Engineer: The target is dihydroxy-acid dehydratase from Streptomyces. The site is a largely helical surface, hydrophobic with some charged side chains, and the design is an 80-residue minibinder.

Target sequence: MNGTAPRRRGRPARQEAGTGPSAQQKILDAARTEFAERGYDKTSIRGIAKAAGVDPALVHHYFGTKDEVFAAAIEVSFEPALMLPALLAGGPDGIGERLARFFIGVWENPVTRAPLLAVIRSALTHEAAAKVLRTFVLRRLLERVAEELDVPDPTFRAELAASHMIGIAFLRYVIRAEPLASVDTEEIITMVAPTLQRYLTEA

Starting binder: GPLTPMEEAMENERDRFLAAARRRFDEARARGEEVTPEAHARSMMDFQLRGMREANGGESPFGPRFQQRLFDALLDELSR

Folding the sequences together gives this model.
């Protein structure tokens, strides 16, 4: 007499601590993918948790709200900016050129450019994403840059420098406006460096 | 000897730099890439510091001893 056999279930592969991605990293990776594919508005904590293979409570534990997990995800896109305080600490001589070269180098590299383009597109099309970028990422970055400046109104000056370079990036890499999109980067650096120098060093 | 201002500023960012390296290492492993801690630490140093060298007139802003300390810290972090 045959009974009904229970359904067989496979067990998901277990990640080991210290040799594979942590739960926090899996959530962050899933969040970046979900935000990139679905956009800010259509991504949810539950969707991220499902994609990461974790309980939604764990997403809340590591990151908090949807805005906070989005901020963490886009902060990874700004990873090259970790070097900015060191670059600025070299002192005022040549700071404009160092910054212009560094910024252009980040945008000319497809690996570092792609995540930045995704963040800009989200911020331009969704007010909530722009607010998160402004509140959690841009403000902190500008404050850390300003700490290295020995001038009046260092936060404002850092903001002016950032606005100038972001404007160039938008026209060159996002809109692809000619002639700026095709001009040799050395010409851009040469033209822009003195202006950045003035923002960051002149009283 | 004492750290230069650029080295000191980088030292203040050390924990963030190590966390970023851990993140990239974990991502590579999750994709099935066979990377060792040493190979990834070397790659991270090469990738991150190339931009700094190019921005700094072709010379690294960090001395060899500081670079070695940073590499050793990366290797230690990734080997955990």
């Amino acid at each position: 007499m045959n009974g009904t056999a229970p359904r067989r279930r496979g067990r998901p592969a277990r990640q080991e601590a210290g040799t594979g991605p942590s739960a926090q990293q899996k959530i962050l990776d899933a969040a970046r993918t979900e935000f990139a594919e679905r956009g800010y508005d259509k991504t949810s904590i539950r969707g991220i948790a499902k994609a990461a293979g974790v309980d939604p409570a764990l997403v809340h534990h590591y990151f908090g709200t949807k805005d906070e997990v989005f901020a963490a995800a886009i902060e990874v896109s700004f990873e090259p900016a970790l070097m900015l305080p060191a670059l600025l600490a070299g002192g005022p001589d040549g700071i404009g050129e160092r910054l212009a070269r560094f910024f252009i180098g980040v945008w000319e590299n497809p690996v570092t450019r792609a995540p930045l383009l995704a963040v800009i597109r989200s911020a331009l099309t969704h007010e909530a994403a722009a607010k998160v970028l402004r509140t959690f990422v841009l403000r902190r970055l500008l404050e850390r840059v300003a700490e290295e400046l020995d001038v009046p109104d260092p936060t404002f000056r850092a903001e002016l420098a950032a606005s100038h370079m972001i404007g160039i990036a938008f026209l060159r890499y996002v809109i692809r406006a000619e002639p700026l999109a095709s001009v040799d980067t050395e010409e851009i650096i040469t033209m822009v460096a003195p202006t950045l120098q003035r923002y960051l060093t002149e009283a | 000897g004492p750290l230069t201002p650029m080295e000191e500023a980088m030292e203040n960012e050390r924990d963030r730099f190590l966390a970023a390296a851990r993140r990239r290492f974990d991502e590579a492993r999750a994709r099935g890439e066979e990377v060792t801690p040493e190979a990834h630490a070397r790659s991270m140093m090469d990738f991150q510091l190339r931009g700094m060298r190019e921005a700094n007139g072709g010379e690294s802003p960090f001395g060899p001893r500081f670079q070695q300390r940073l590499f050793d810290a990366l290797l230690d972090e990734l080997s955990r």

Analyst: Every structure here is modeled, so each effect on binding is a prediction rather than a measurement.

Engineer: Binder Met52, in helix 2, lies against target Met83, Ala86, Leu87 and Phe102. Does M52W make the binder stick better?

Analyst: No, predicted binding is far worse, with no reliable placement on the target. Rigid, bulky tryptophan probably cannot fit where flexible methionine does.

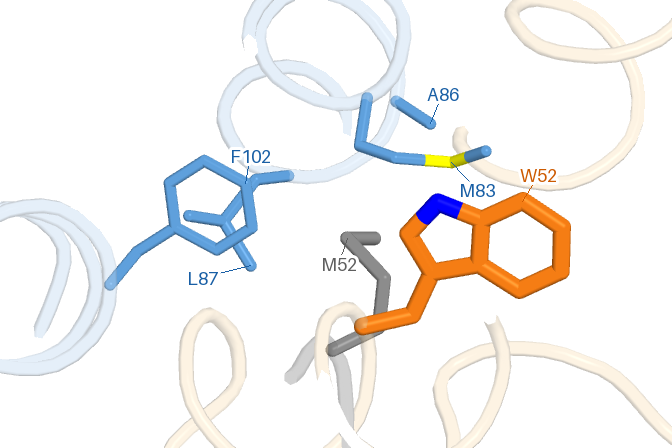
M52W overlaid on the earlier pose, with the old side chain gray, the new one orange, and target Met83, Ala86, Leu87 and Phe102 blue. Throughout, dashed lines are the polar contacts of just the one model drawn; a bond that most other predictions lack is treated as absent in the text.

Engineer: Binder Pro5, early in helix 1, touches target Ala89. Is binding stronger or weaker with P5I?

Analyst: Much weaker in the prediction, and the docking is uncertain. Proline may help define the start of the helix in a way isoleucine cannot.

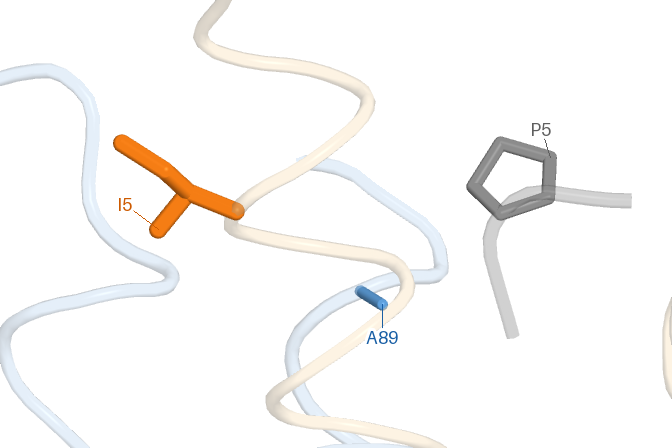
P5I overlaid on the earlier pose, beside target Ala89.

Engineer: Binder Arg16, in helix 1, contacts target Leu82 but sits near the similarly charged target Arg144. Does R16F help, hurt or do neither?

Analyst: It is predicted to hurt badly, leaving no dependable pose. Removing repulsion while keeping a surface for leucine sounds favorable, so the contacts do not explain this.

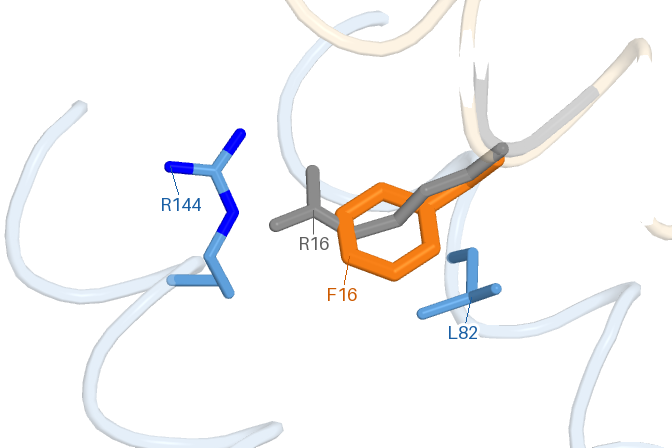
R16F with target Leu82 and Arg144.

Engineer: Binder Ala30, late in helix 1, meets target Pro21. Does A30S make the binder stickier?

Analyst: No, about equally sticky as modeled. Serine keeps that contact and hydrogen-bonds to target Asp29, perhaps merely replacing bonds to water. The starting design remains the current lead.

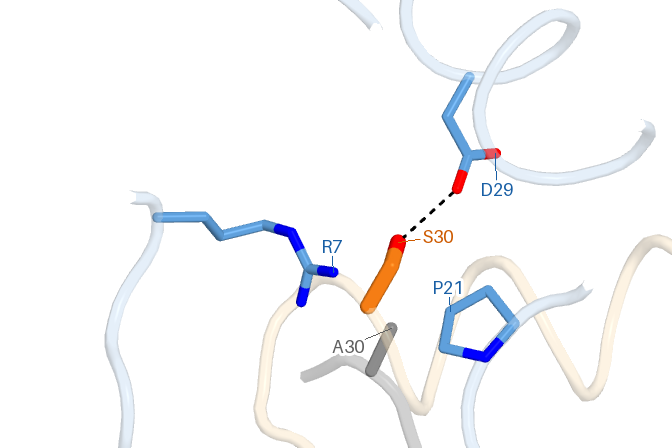
A30S with target Arg7, Pro21 and Asp29.

Engineer: Binder Ala20, in helix 1, rests against target Glu79. Is A20E better or worse than the current lead?

Analyst: Far worse, by prediction, with no convincing complex. The new carboxylate probably repels that of Glu79.

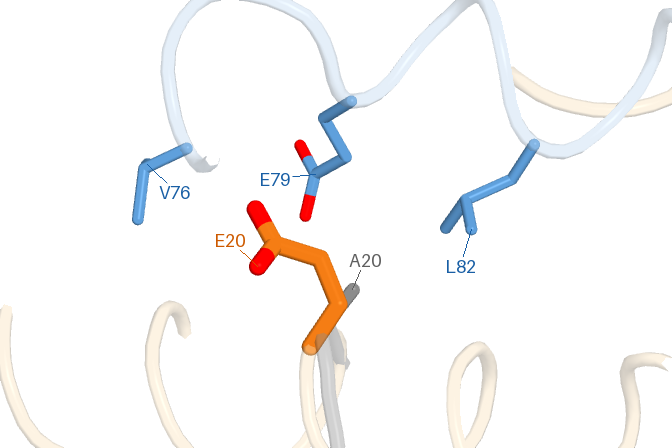
A20E overlaid on the earlier pose, near target Val76, Glu79 and Leu82.

Engineer: Phe62, in a binder loop, leans on target Ala86. Does F62W send binding up, down or leave it flat?

Analyst: Computed binding goes sharply down, and the pose is unresolved. The larger ring may not fit between loop and target.

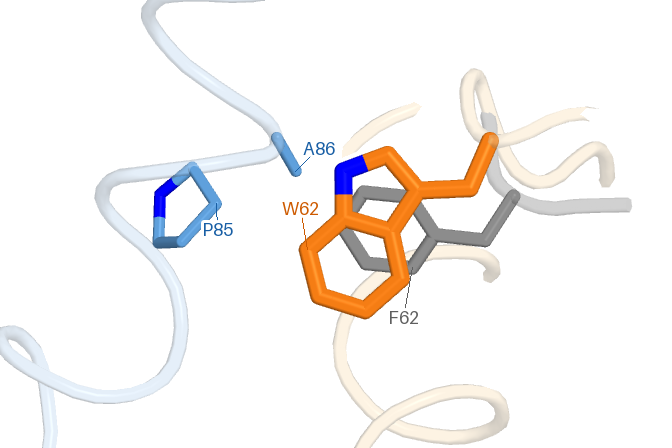
F62W with target Pro85 and Ala86.

Engineer: Binder Ala55, in helix 2, touches target Arg98 and Phe102. Does A55V improve binding?

Analyst: No, it is expected to make binding much worse, and no trustworthy pose emerges. Branched valine may crowd this spot, and it suits helices less well than alanine.

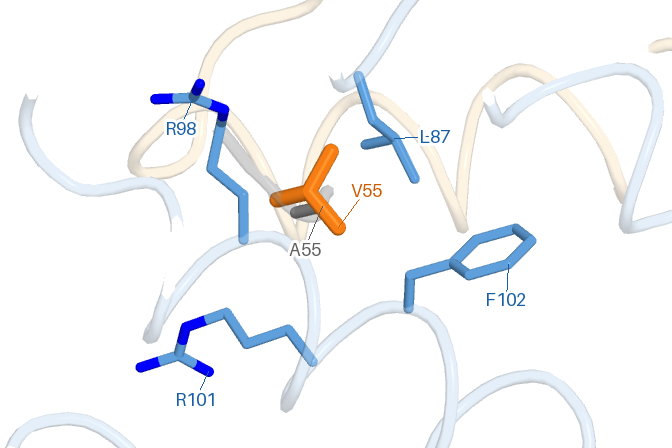
A55V with target Leu87, Arg98, Arg101 and Phe102.

Engineer: Back at binder Phe62, against target Ala86, is the F62Y variant stronger or weaker?

Analyst: Weaker as predicted, though less drastically than with tryptophan, and again the placement is uncertain. Both replacements add size and a polar group, suggesting a snug, nonpolar setting.

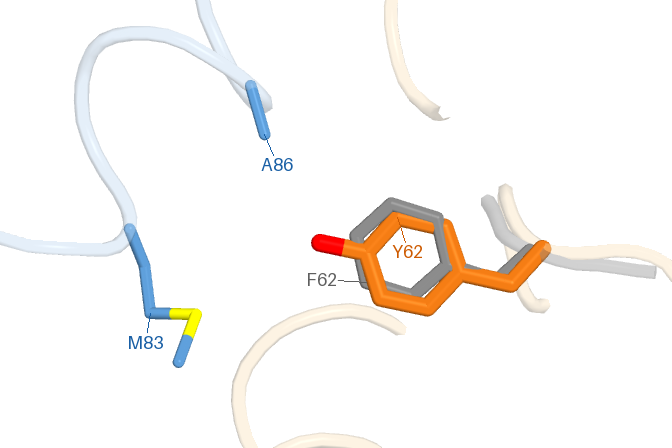
F62Y overlaid on the earlier pose, near target Met83 and Ala86.

Engineer: Binder Phe47, in helix 2, contacts target Thr112. How does F47L rate: helpful, harmful or neutral?

Analyst: Helpful, in the prediction. Leucine touches both Val111 and Thr112 on the target, perhaps fitting their branched side chains better than a flat ring. This variant becomes the current lead.

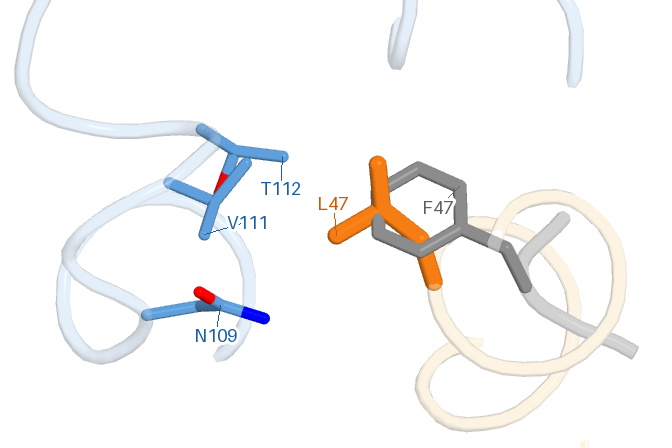
F47L with target Asn109, Val111 and Thr112.

Engineer: Binder Asp26, in helix 1, lies near another negative charge, target Asp29. Is the binder stickier with D26W?

Analyst: No, it is modeled as far less sticky, without a settled pose. The contacts offer no clear reason, though tryptophan's bulk might outweigh any relief from repulsion.

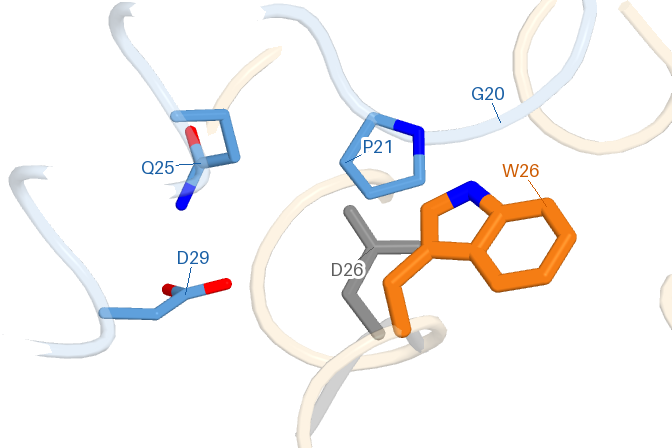
D26W overlaid on the earlier pose, near target Gly20, Pro21, Gln25 and Asp29.

Engineer: Binder Gly51, in helix 2, only grazes target Phe102. Does G51L leave binding better or worse?

Analyst: Better, as computed. Leucine reaches target Phe102, Gly105 and Val106, probably filling a hydrophobic gap while steadying the helix. Binder Met6, Leu47 and Ala55 lose touch with target Ala89, Val111 and Arg98, respectively, yet F47L+G51L becomes the current lead.

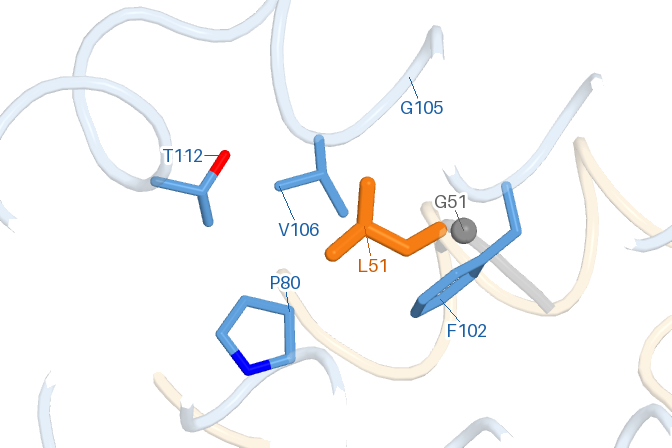
G51L with target Phe102, Gly105 and Val106.

Engineer: Binder Ala55 now meets target Leu87, Arg101 and Phe102. Up, down or flat for A55E?

Analyst: Predicted binding is far down, with no credible docking despite the nearby arginine. Together with the valine result, this suggests there is little room beyond a methyl group.

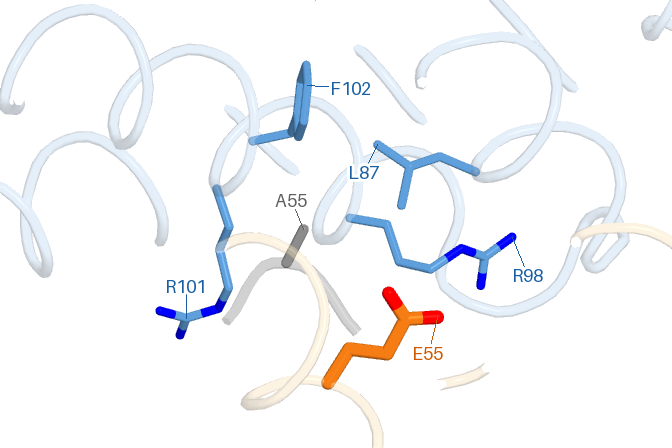
A55E overlaid on the earlier pose, near target Leu87, Arg98, Arg101 and Phe102.

Engineer: Binder Met6, in helix 1, lies along target Ala86, Leu87 and Gly90. Does the binder hold on better with M6W?

Analyst: No, modeled binding worsens. Tryptophan keeps those neighbors and adds target Arg98, so the contacts alone do not account for it. Methionine may simply conform to the surface more easily.

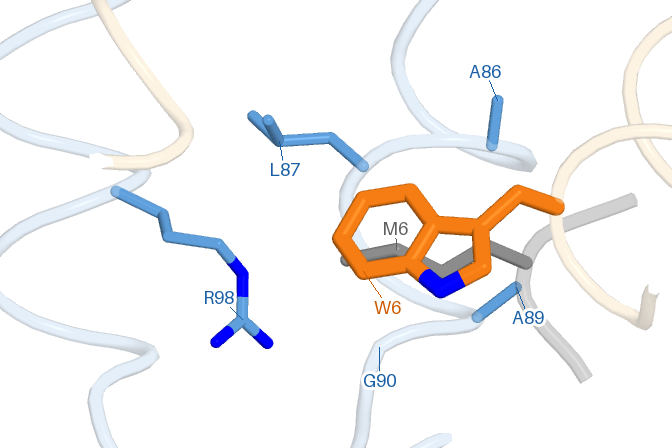
M6W with target Ala86, Leu87, Gly90 and Arg98.

Engineer: Binder Ala20 still rests on target Glu79. Stronger or weaker with A20Y?

Analyst: Neither; the prediction is about equal, so the current lead stays. Tyrosine touches target Val76 as well as Glu79, and binder Phe17 gains target Leu82. Bulk seems tolerated here, which points to charge as glutamate's problem.

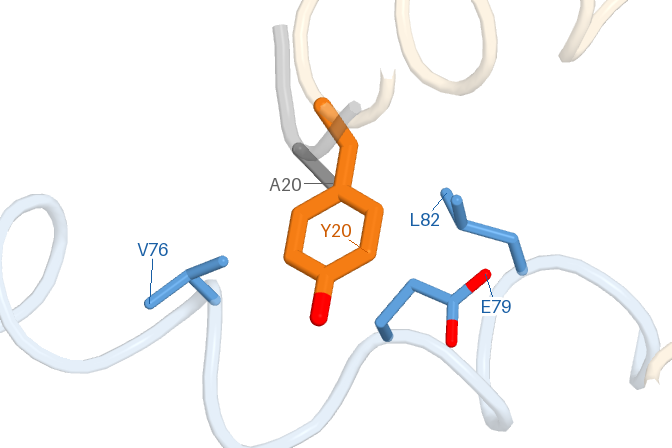
A20Y with target Val76, Glu79 and Leu82.

Engineer: Binder Arg22, in helix 1, just brushes target Gln25. Does R22V help, hurt or make no difference?

Analyst: It hurts predicted binding severely, and the pose becomes unreliable. So slight a contact hardly explains that; valine may destabilize the binder's own helix.

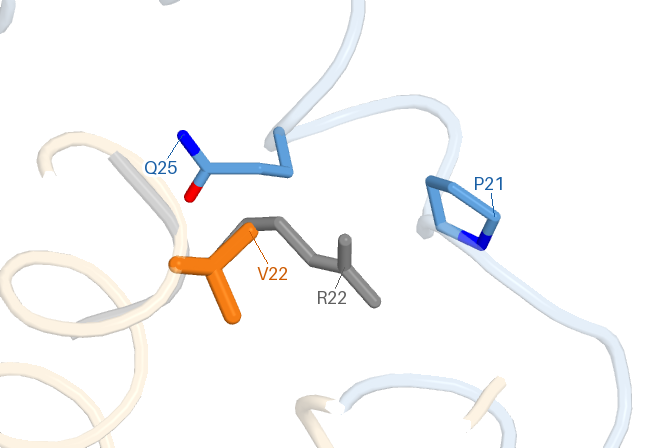
R22V overlaid on the earlier pose, near target Pro21 and Gln25.

Engineer: In the current lead, binder Met52 sits among target Met83, Leu87 and Phe102. Does M52A make it stickier?

Analyst: No, far less sticky by prediction, with no clear bound arrangement. Alanine probably leaves a cavity. Since tryptophan also fares badly, the position seems to need an intermediate size.

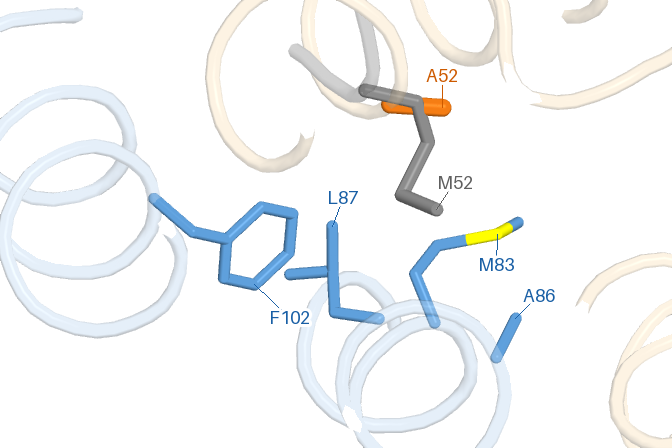
M52A overlaid on the earlier pose, near target Met83, Ala86, Leu87 and Phe102.

Engineer: Binder Asn56, in helix 2, scarcely reaches target Arg98. Does the N56F variant bind better or worse than the current lead?

Analyst: Better in the prediction, and the mutation is kept. Phenylalanine contacts target Leu87, Gly90 and Arg98, plausibly extending the buried hydrophobic patch. The pose also shifts: binder Phe17 gains target Leu82, binder Ala55 regains target Arg98, and binder Met6 trades target Ala86 and Leu87 for Ala89.

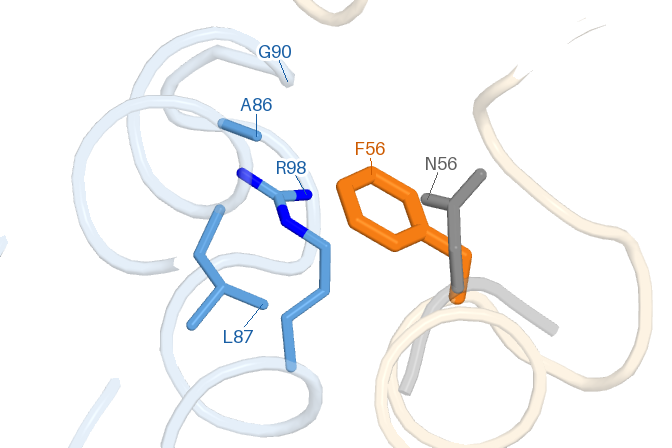
N56F with target Ala86, Leu87, Gly90 and Arg98.

Engineer: Which design ranks best overall?

Analyst: F47L+G51L+N56F, which has a confidently modeled interface and is predicted to bind far better than the start.

Its sequence: GPLTPMEEAMENERDRFLAAARRRFDEARARGEEVTPEAHARSMMDLQLRLMREAFGGESPFGPRFQQRLFDALLDELSR

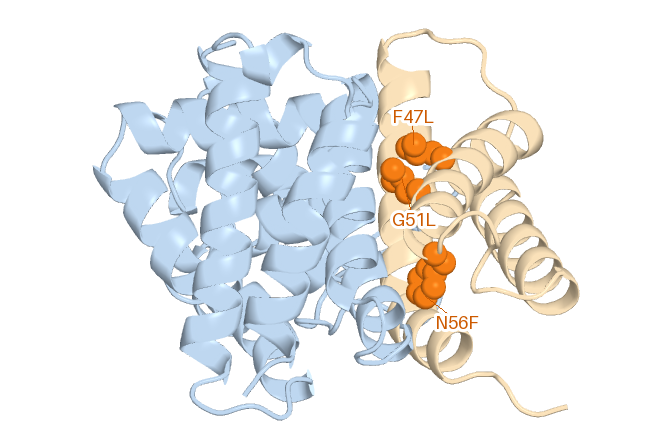
The whole final complex, with the target pale blue, the binder pale orange and the side chains of F47L+G51L+N56F as orange spheres.

Engineer: What does this target want from a binder?

Analyst: The predictions favor a closely fitted hydrophobic face on binder helix 2. Leu51 covers target Phe102, Gly105 and Val106, flexible Met52 nestles among target Met83, Ala86, Leu87 and Phe102, and aromatic Phe56 reaches target Leu87, Gly90 and Arg98. Binder position 55 does best small. Leucine is preferred to phenylalanine at 47, although it is not among the final contacts.

Around that face, binder Met6, Ala9, Met10, Arg16, Phe17 and the loop's Phe62 line the target stretch from Leu82 to Gly90. Complementary charges complete the interface, with binder Glu13, Arg24 and Glu27 forming salt bridges to target Arg144, Glu79 and Arg32, respectively, though no variant tests these.

The predictions disfavor tryptophan at binder positions 6, 26, 52 and 62, tyrosine at 62, shrinking Met52, enlarging Ala55, and placing an acid opposite target Glu79. They also favor keeping binder Pro5, Arg16 and Arg22 over the hydrophobic replacements tried. Extra contacts alone are not enough: the modeled gains come from suitably shaped nonpolar side chains on helix 2.